# Nanobody edits at the interface with a Dinghuibacter ClpA/ClpB-like protein

Target, a ClpA/ClpB-like protein from Dinghuibacter (possibly a single domain): MPNPFSARAKEVLSFASEEAIRLDDHTLDTEHLLLGLIRQGNNYALTSFRHAHIDLDKLWKEAESASLLRGHSRRKPDLRLPLSRTATKVLERAEREARSLQSALIEPEHLVLALLRHKRNRAARILEQFSLGYEEFLRNLR

Starting nanobody binder, numbered sequentially along the chain: EVQLVESGGGLVQAGGSLRLSCVASGITLANKILAWYRQPPGNERDWVATIIFDLTFYADSVKGRFTVSRDNAKNTLYLQMNSLEPEDTATYYCWDDSDGIWGQGTLVTVSS

Predicted complex (target, then binder):
């Protein structure tokens, strides 16, 4: 079996870590996954967002603001960037979301489904401000 | 110059264990998406394991027997291989997926 993450999903994660570093965060959290998703730019999750008429510039600003509101100390150089507990759970659940849709790989849309499955993360709260929940996102993937 | 250098391969009897190391120079492995691949003789490269941040993922054929880890202080990626089988015979490659860099490989031979 190949690596469980698709090339696009790995790009999302790489961009998310770059955004966490740019924003001077100690951890990679769910709002950084949203930033990575937008930066990757060519995935079905964004296609679904556009179908739902989500303004990606506003989504970006909301995700950035969520990171900046977390009062944190300056990140040390060369320090490990661990996942938050919430981001860890999202990534673990993304595999289950992919399997339930009979996908061989975890794709960017499976990351979003995992975010929306548990509404107690910042990315899910942001997406709900744009009127996007789990069932609507799943329908929009079609 | 950026390099990934594998070591720790060798000949081992079935049921045995080996630990492979992949030392990076010219780059820092912290926060990278890293993987181990293996190429059995005469075959294509197969995925073995991936480490993404704190998460690890494994091919079904090695799950429960192999453990991937990294030591950021030593700038090293590890693969602990237990309960080795002859089917594990391959050249093992370290892969930095974030930067698109392969190591040179280390040969593991598992005899019956």
């Amino acid at each position: 079996m190949p690596n469980p993450f698709s090339a696009r999903a790995k790009e999302v994660l790489s961009f998310a870590s770059e955004e966490a570093i740019r924003l001077d965060d100690h951890t990679l959290d769910t709002e950084h996954l949203l930033l990575g998703l937008i930066r990757q730019g060519n995935n079905y999750a964004l296609t679904s967002f556009r179908h739902a008429h989500i303004d990606l510039d506003k989504l970006w600003k909301e995700a950035e603001s969520a990171s900046l509101l977390r009062g944190h100390s300056r990140r040390k150089p060369d320090l490990r960037l661990p996942l938050s507990r919430t981001a860890t759970k999202v990534l673990e659940r993304a595999e289950r979301e992919a399997r339930s849709l009979q996908s061989a790989l975890i794709e960017p849309e499976h990351l979003v489904l995992a975010l929306l499955r548990h509404k107690r993360n910042r990315a899910a709260r942001i997406l709900e401000q744009f009127s996007l929940g789990y069932e609507e996102f799943l329908r929009n993937l079609r | 110059e950026v390099q990934l250098v594998e070591s720790g391969g060798g000949l081992v009897q079935a049921g045995g264990s080996l630990r492979l190391s992949c030392v990076a120079s010219g780059i820092t492995l912290a926060n990278k998406i890293l993987a181990w691949y293996r190429q059995p003789p005469g075959n294509e490269r197969d995925w073995v394991a991936t480490i993404i941040f704190d998460l690890t993922f494994y091919a079904d054929s090695v799950k429960g027997r192999f453990t991937v880890s990294r030591d950021n202080a030593k700038n090293t990626l590890y693969l602990q291989m237990n309960s080795l089988e002859p089917e594990d015979t391959a050249t093992y490659y370290c892969w930095d997926d974030s930067d698109g860099i392969w190591g040179q490989g280390t040969l593991v031979t598992v005899s019956s």

All structures and binding changes described here come from a computational model's assessment of predicted interfaces, and none is measured.

## CDR1 and CDR3

Step 1. Predicted binding after T28N in CDR1 and D99N in CDR3 is worse than that of the parent, here the starting design. Neither binder Thr28 nor Asp99 touches the target consistently, and the variant cannot be placed reliably. The contacts do not explain the loss, and the paired edits cannot be judged separately. Both are dropped.

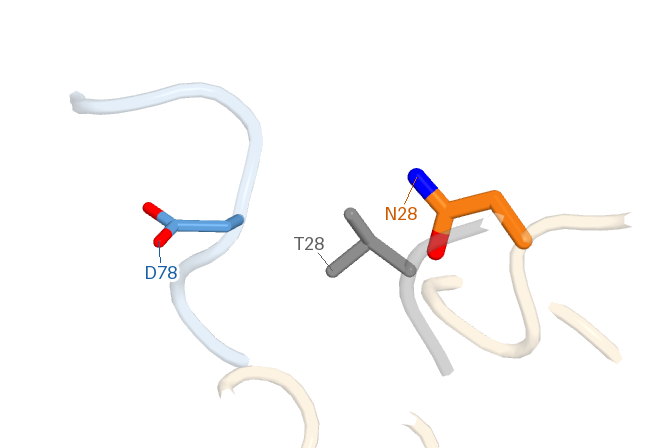
T28N near target Asp78, with the old side chain in gray, the new one in orange and the target in blue. The close-ups each come from a single predicted structure, whose polar contacts are dashed; the discussion ignores those that don't recur across predictions.

Step 2. With I33V in CDR1, predicted affinity diminishes versus the parent. Binder Ile33 rests against Lys10 on a target helix, whereas the valine variant has no dependable bound structure. Valine is one methylene shorter and may fall short of the nonpolar stem of the lysine. Ile33 stays.

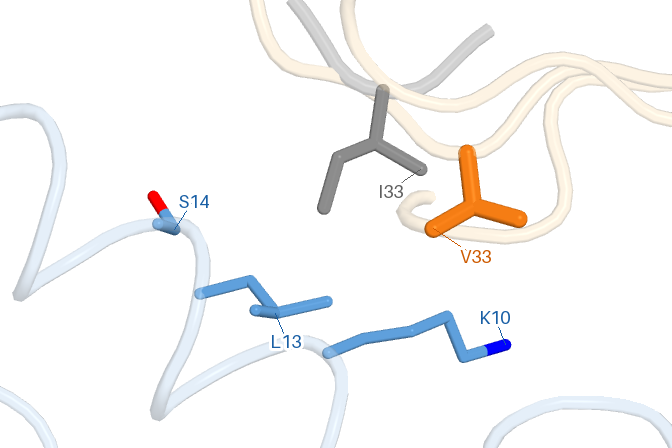
I33V with target Lys10, Leu13 and Ser14.

## CDR2

Step 3. Introduced into the parent, F53W produces a large loss in predicted binding. Binder Phe53 sits among target Ser17, Leu28 and Leu83, where a helix meets neighboring loops. With tryptophan, the model finds no convincing arrangement of the complex. The larger indole probably does not fit this mostly nonpolar site, and Phe53 is kept.

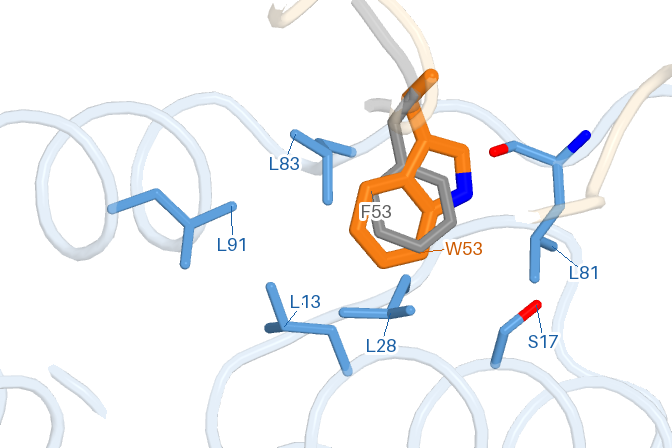
F53W with target Leu13, Ser17, Leu28, Leu81, Leu83 and Leu91.

Step 4. The predicted verdict on I52P is a gain. Binder Ile52 touches target Phe5 and Leu13, and proline keeps only Phe5. Meanwhile, binder Ile33 takes up contact with target Leu13, and binder Ser98 forms a hydrogen bond to target Ser14. Proline restricts the backbone and may shape CDR2 so that the other loops settle closer to the helix. This variant becomes the parent.

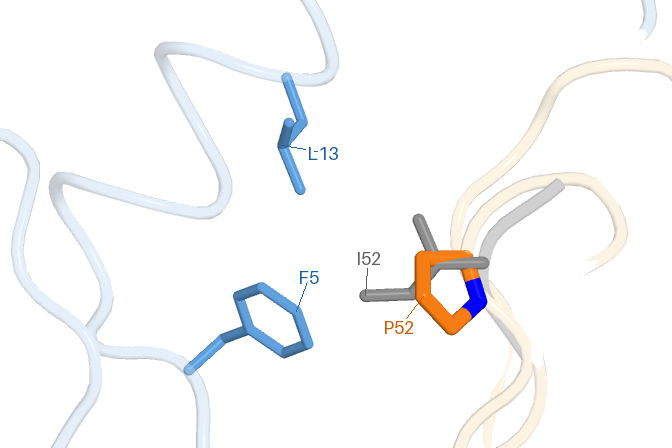
I52P with target Phe5 and Leu13.

Step 5. Binding after T56P is predicted to be better than that of the parent. Neither threonine nor proline makes a lasting target contact here, so the effect is presumably indirect. The adjacent binder Leu55 gains contact with target Thr88, although the bond from binder Ser98 to target Ser14 disappears. A stiffer turn may present Leu55 more favorably. Pro56 is carried forward with Pro52.

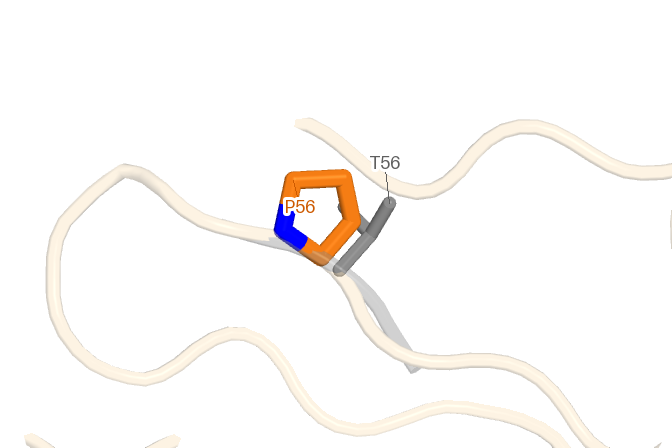
T56P, with no target residue close enough to be drawn.

Step 6. F57L leaves predicted affinity greatly diminished versus the parent. Binder Phe57 lies against Phe5 in the target's N-terminal loop. Leucine still reaches that residue, but binder Leu55 loses target Thr88. The flat aromatic ring may both pair better with Phe5 and brace the CDR2 turn, which a branched aliphatic group could fail to do. The edit is discarded.

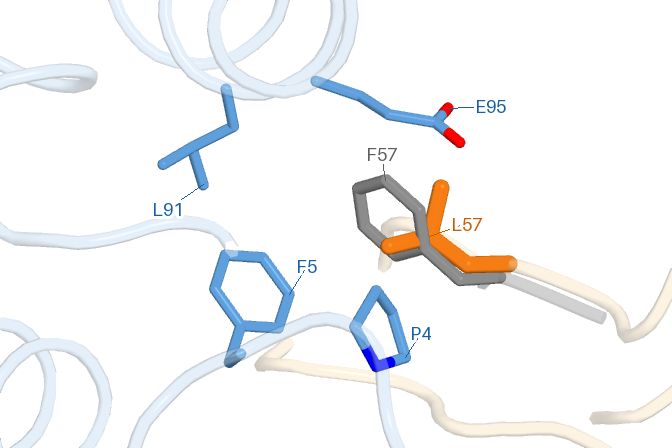
F57L with target Pro4, Phe5, Leu91 and Glu95.

Step 7. In the model, L55T produces a loss in binding to the target. Binder Leu55 spans target Leu83 and the helical residues Thr88, Leu91 and Glu92, while threonine reaches only Thr88. Binder Asn31 also loses its hydrogen bond to the backbone of target Leu81. A short, polar side chain apparently leaves the target's leucines poorly covered, and Leu55 remains.

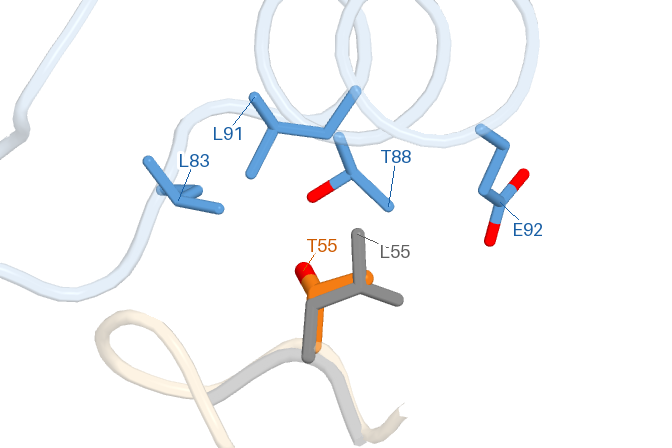
L55T with target Leu83, Thr88, Leu91 and Glu92.

Step 8. For P52I, which restores the starting residue, the computed verdict is a loss. Isoleucine adds target Leu13 to the Phe5 contact that proline makes, but binder framework residue Trp47 parts from target Met1. Together with step 4, this suggests that loop shape matters more here than extra side-chain contact, whether or not binder Pro56 is present. Pro52 is retained.

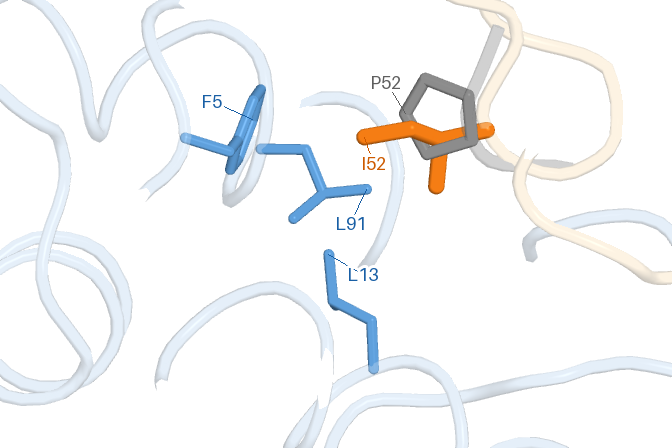
P52I with target Phe5, Leu13 and Leu91.

Step 9. Expected binding after L55D is far worse than that of the parent. No trustworthy complex emerges once binder Leu55 is replaced by aspartate. The edit would put a carboxylate against target Leu83 and Leu91, where shedding water is costly, and near the like charge of target Glu92. That may explain why it fares worse than neutral threonine. It is not adopted.

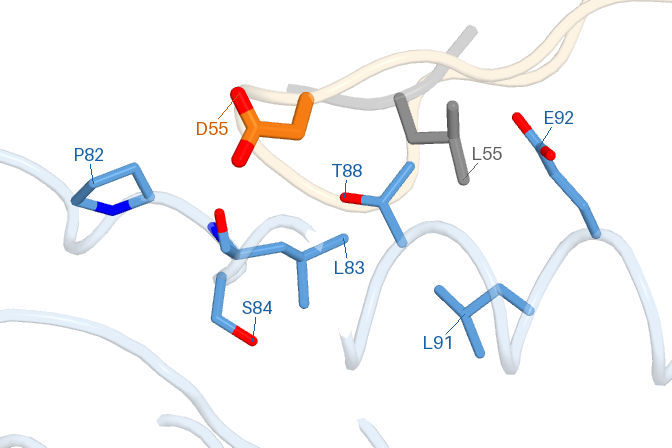
L55D with target Leu83, Thr88, Leu91 and Glu92.

## CDR1 and CDR2

Step 10. With A35T at the end of CDR1, predicted affinity is about the same as the parent's. Binder Ala35 only grazes target Asn3, and threonine forms a hydrogen bond with it. However, binder Asn72 loses its bond to the backbone of target Leu79. The changes may offset each other, and a new hydrogen bond often does little more than replace one made to water. The parent keeps Ala35.

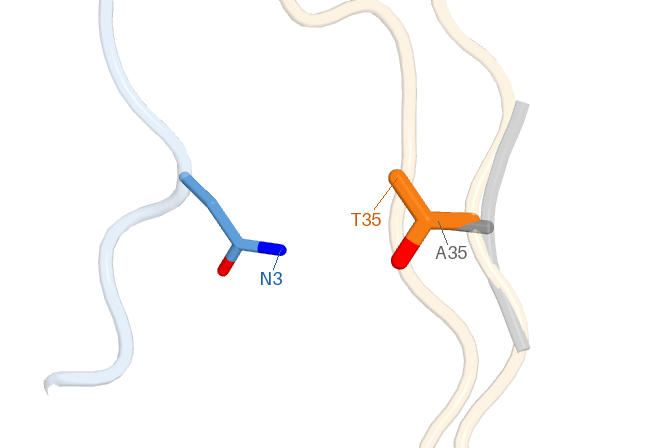
A35T with target Asn3.

Step 11. Introduced together, I33F and F53L produce a loss in predicted binding. Binder Phe33 touches target Lys10 and Leu13, as isoleucine does. Binder Leu53 keeps target Leu13, Leu28 and Leu83 but lacks the contact that phenylalanine makes with Ser17.

Contacts along the target's Leu79–Leu83 loop also change. Binder Asp54 gives up its contact with target Pro82 and its backbone hydrogen bond to Leu83, forming a salt bridge with Arg80 instead. Binder Arg70 comes near that same positive charge, and binder Asn31 loses its bond to the backbone of target Leu81. The salt bridge seems not to repay these costs, though neither edit can be blamed individually. Both are dropped.

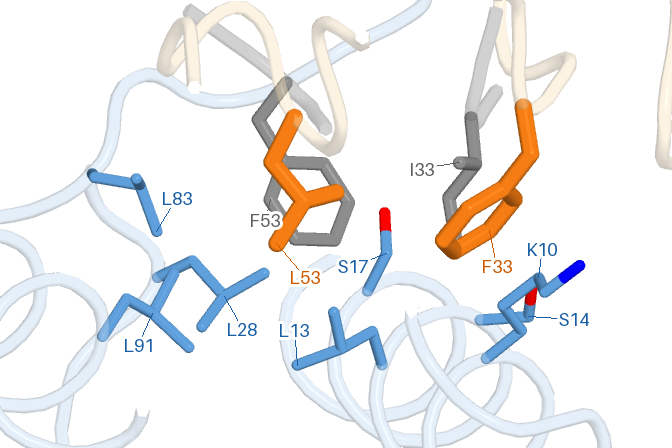
I33F and F53L with target Lys10, Leu13, Ser17, Leu28 and Leu83.

Step 12. The modelled verdict on F57M is a loss. Methionine keeps the contact of binder Phe57 with target Phe5 and adds Pro4. Yet binder Thr50 loses its hydrogen bond to target Asn3, and binder Leu55 again loses target Thr88. Flexible methionine may adapt better than leucine, which costs more, but neither appears to support CDR2 as the ring does. Phe57 stays.

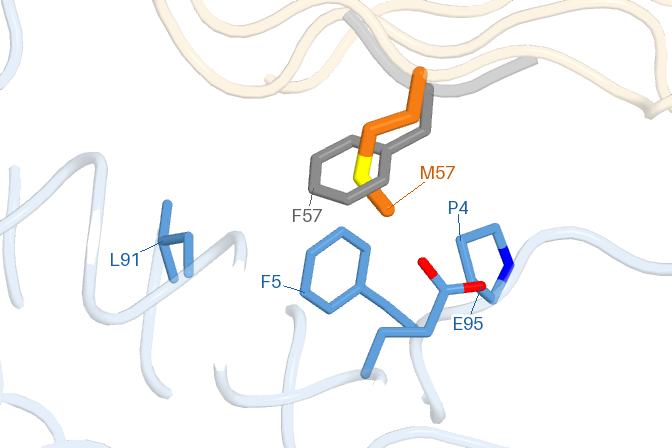
F57M with target Pro4, Phe5, Leu91 and Glu95.

Step 13. Predicted binding after T50M, at the base of CDR2, is far worse than that of the parent. Binder Thr50 hydrogen-bonds to target Asn3, whereas methionine lies against Pro4 and Phe5. Binder Pro52 loses target Phe5, and binder Asn72 gains contact with target Arg80. The longer side chain probably crowds the target's N-terminal loop while depriving Asn3 of a polar partner. The edit is set aside.

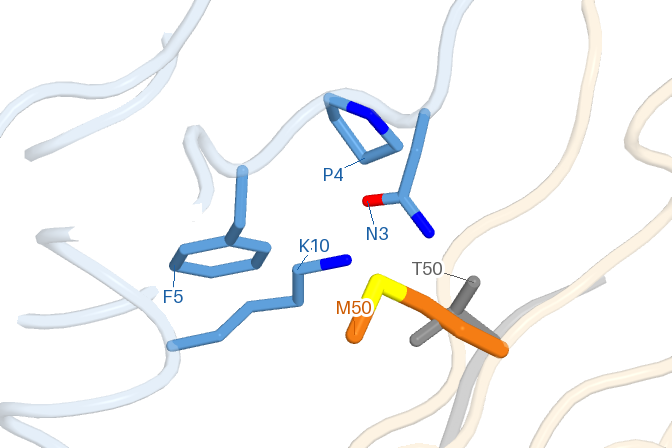
T50M with target Asn3, Pro4, Phe5 and Lys10.

## Across the CDR loops

Step 14. With A30Y in CDR1 and S98T in CDR3, predicted affinity improves over the parent. Binder Ala30 touches target Leu79, and tyrosine extends that contact to Ile21 on the helix. Binder Ser98 merely brushes target Ser14, while threonine hydrogen-bonds to it. Binder Asn31 loses its bond to the backbone of target Leu81. Broader nonpolar coverage and a better-oriented hydroxyl are both plausible contributors, and their shares are unknown. Both edits enter the parent.

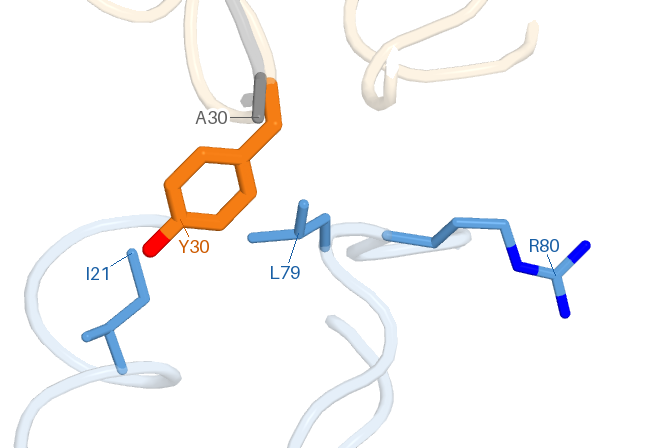
A30Y with target Ile21, Leu79 and Arg80.

Step 15. Introduced into the parent, Y30V and F53D produce a large loss in computed binding. In the parent, binder Tyr30 covers target Ile21 and Leu79, and binder Phe53 meets target Leu13, Ser17, Leu28 and Leu83. The variant's position on the target is uncertain. Burying aspartate among leucines is likely to be costly, and valine has less reach than tyrosine, but the effects cannot be separated. Neither edit is kept.

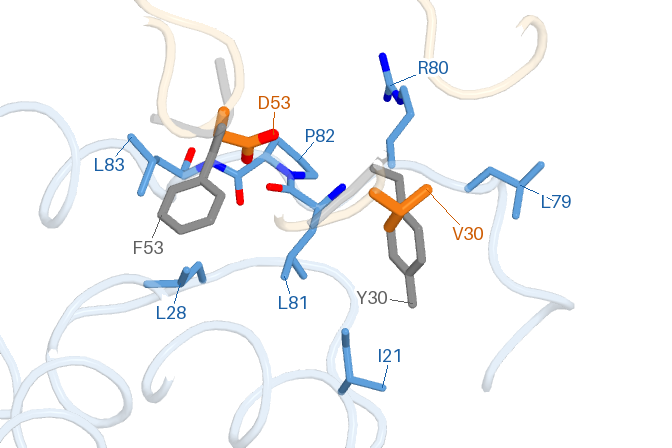
Y30V and F53D, laid onto the parent's pose, with target Ile21, Leu28, Leu79, Leu81 and Leu83.

## The interface as a whole

The best design is the variant from step 14, carrying A30Y, I52P, T56P and S98T. It is predicted to bind far better than the starting design, and its interface is modelled with confidence.

Final binder: EVQLVESGGGLVQAGGSLRLSCVASGITLYNKILAWYRQPPGNERDWVATIPFDLPFYADSVKGRFTVSRDNAKNTLYLQMNSLEPEDTATYYCWDDTDGIWGQGTLVTVSS

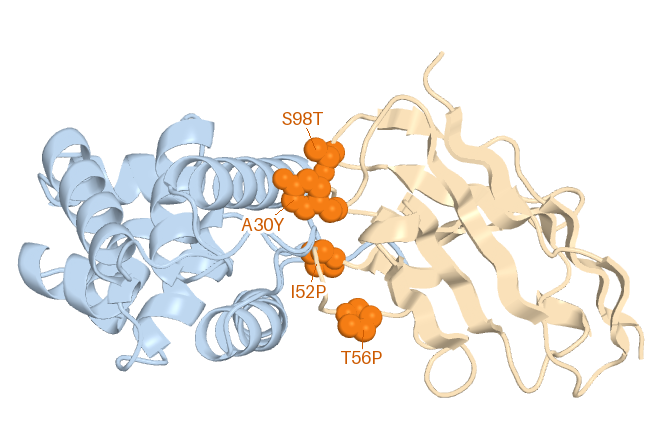
The final complex, with the target in pale blue, the binder in pale orange and side chains that differ from the start as orange spheres.

The predictions favor a closely fitted, largely nonpolar CDR2. Binder Phe53 suits the site formed by target Leu13, Ser17, Leu28 and Leu83. Binder Leu55 covers target Leu83, Thr88, Leu91 and Glu92, and an aromatic ring at binder position 57 meets target Phe5 and Leu91. Prolines at binder positions 52 and 56 each help, probably by shaping the loop.

Around this core, the predictions favor binder Ile33 against target Lys10 and Leu13, and a small hydroxyl side chain at binder position 50 for target Asn3. Binder Tyr30, over target Ile21 and Leu79, and binder Thr98, bonded to target Ser14, are supported only as a pair. Other modelled contacts persist without having been tested by edits: binder Trp47 against target Met1–Pro4, binder Asp54 with the backbone of target Leu83, and the salt bridge from binder Asp97 to target Lys10.

The predictions disfavor extra bulk at binder positions 50 and 53, a shorter side chain at 33, short polar or acidic residues at 55, and aliphatic replacements at 57. An added hydrogen bond or salt bridge is no assurance of a predicted gain when contacts elsewhere are lost.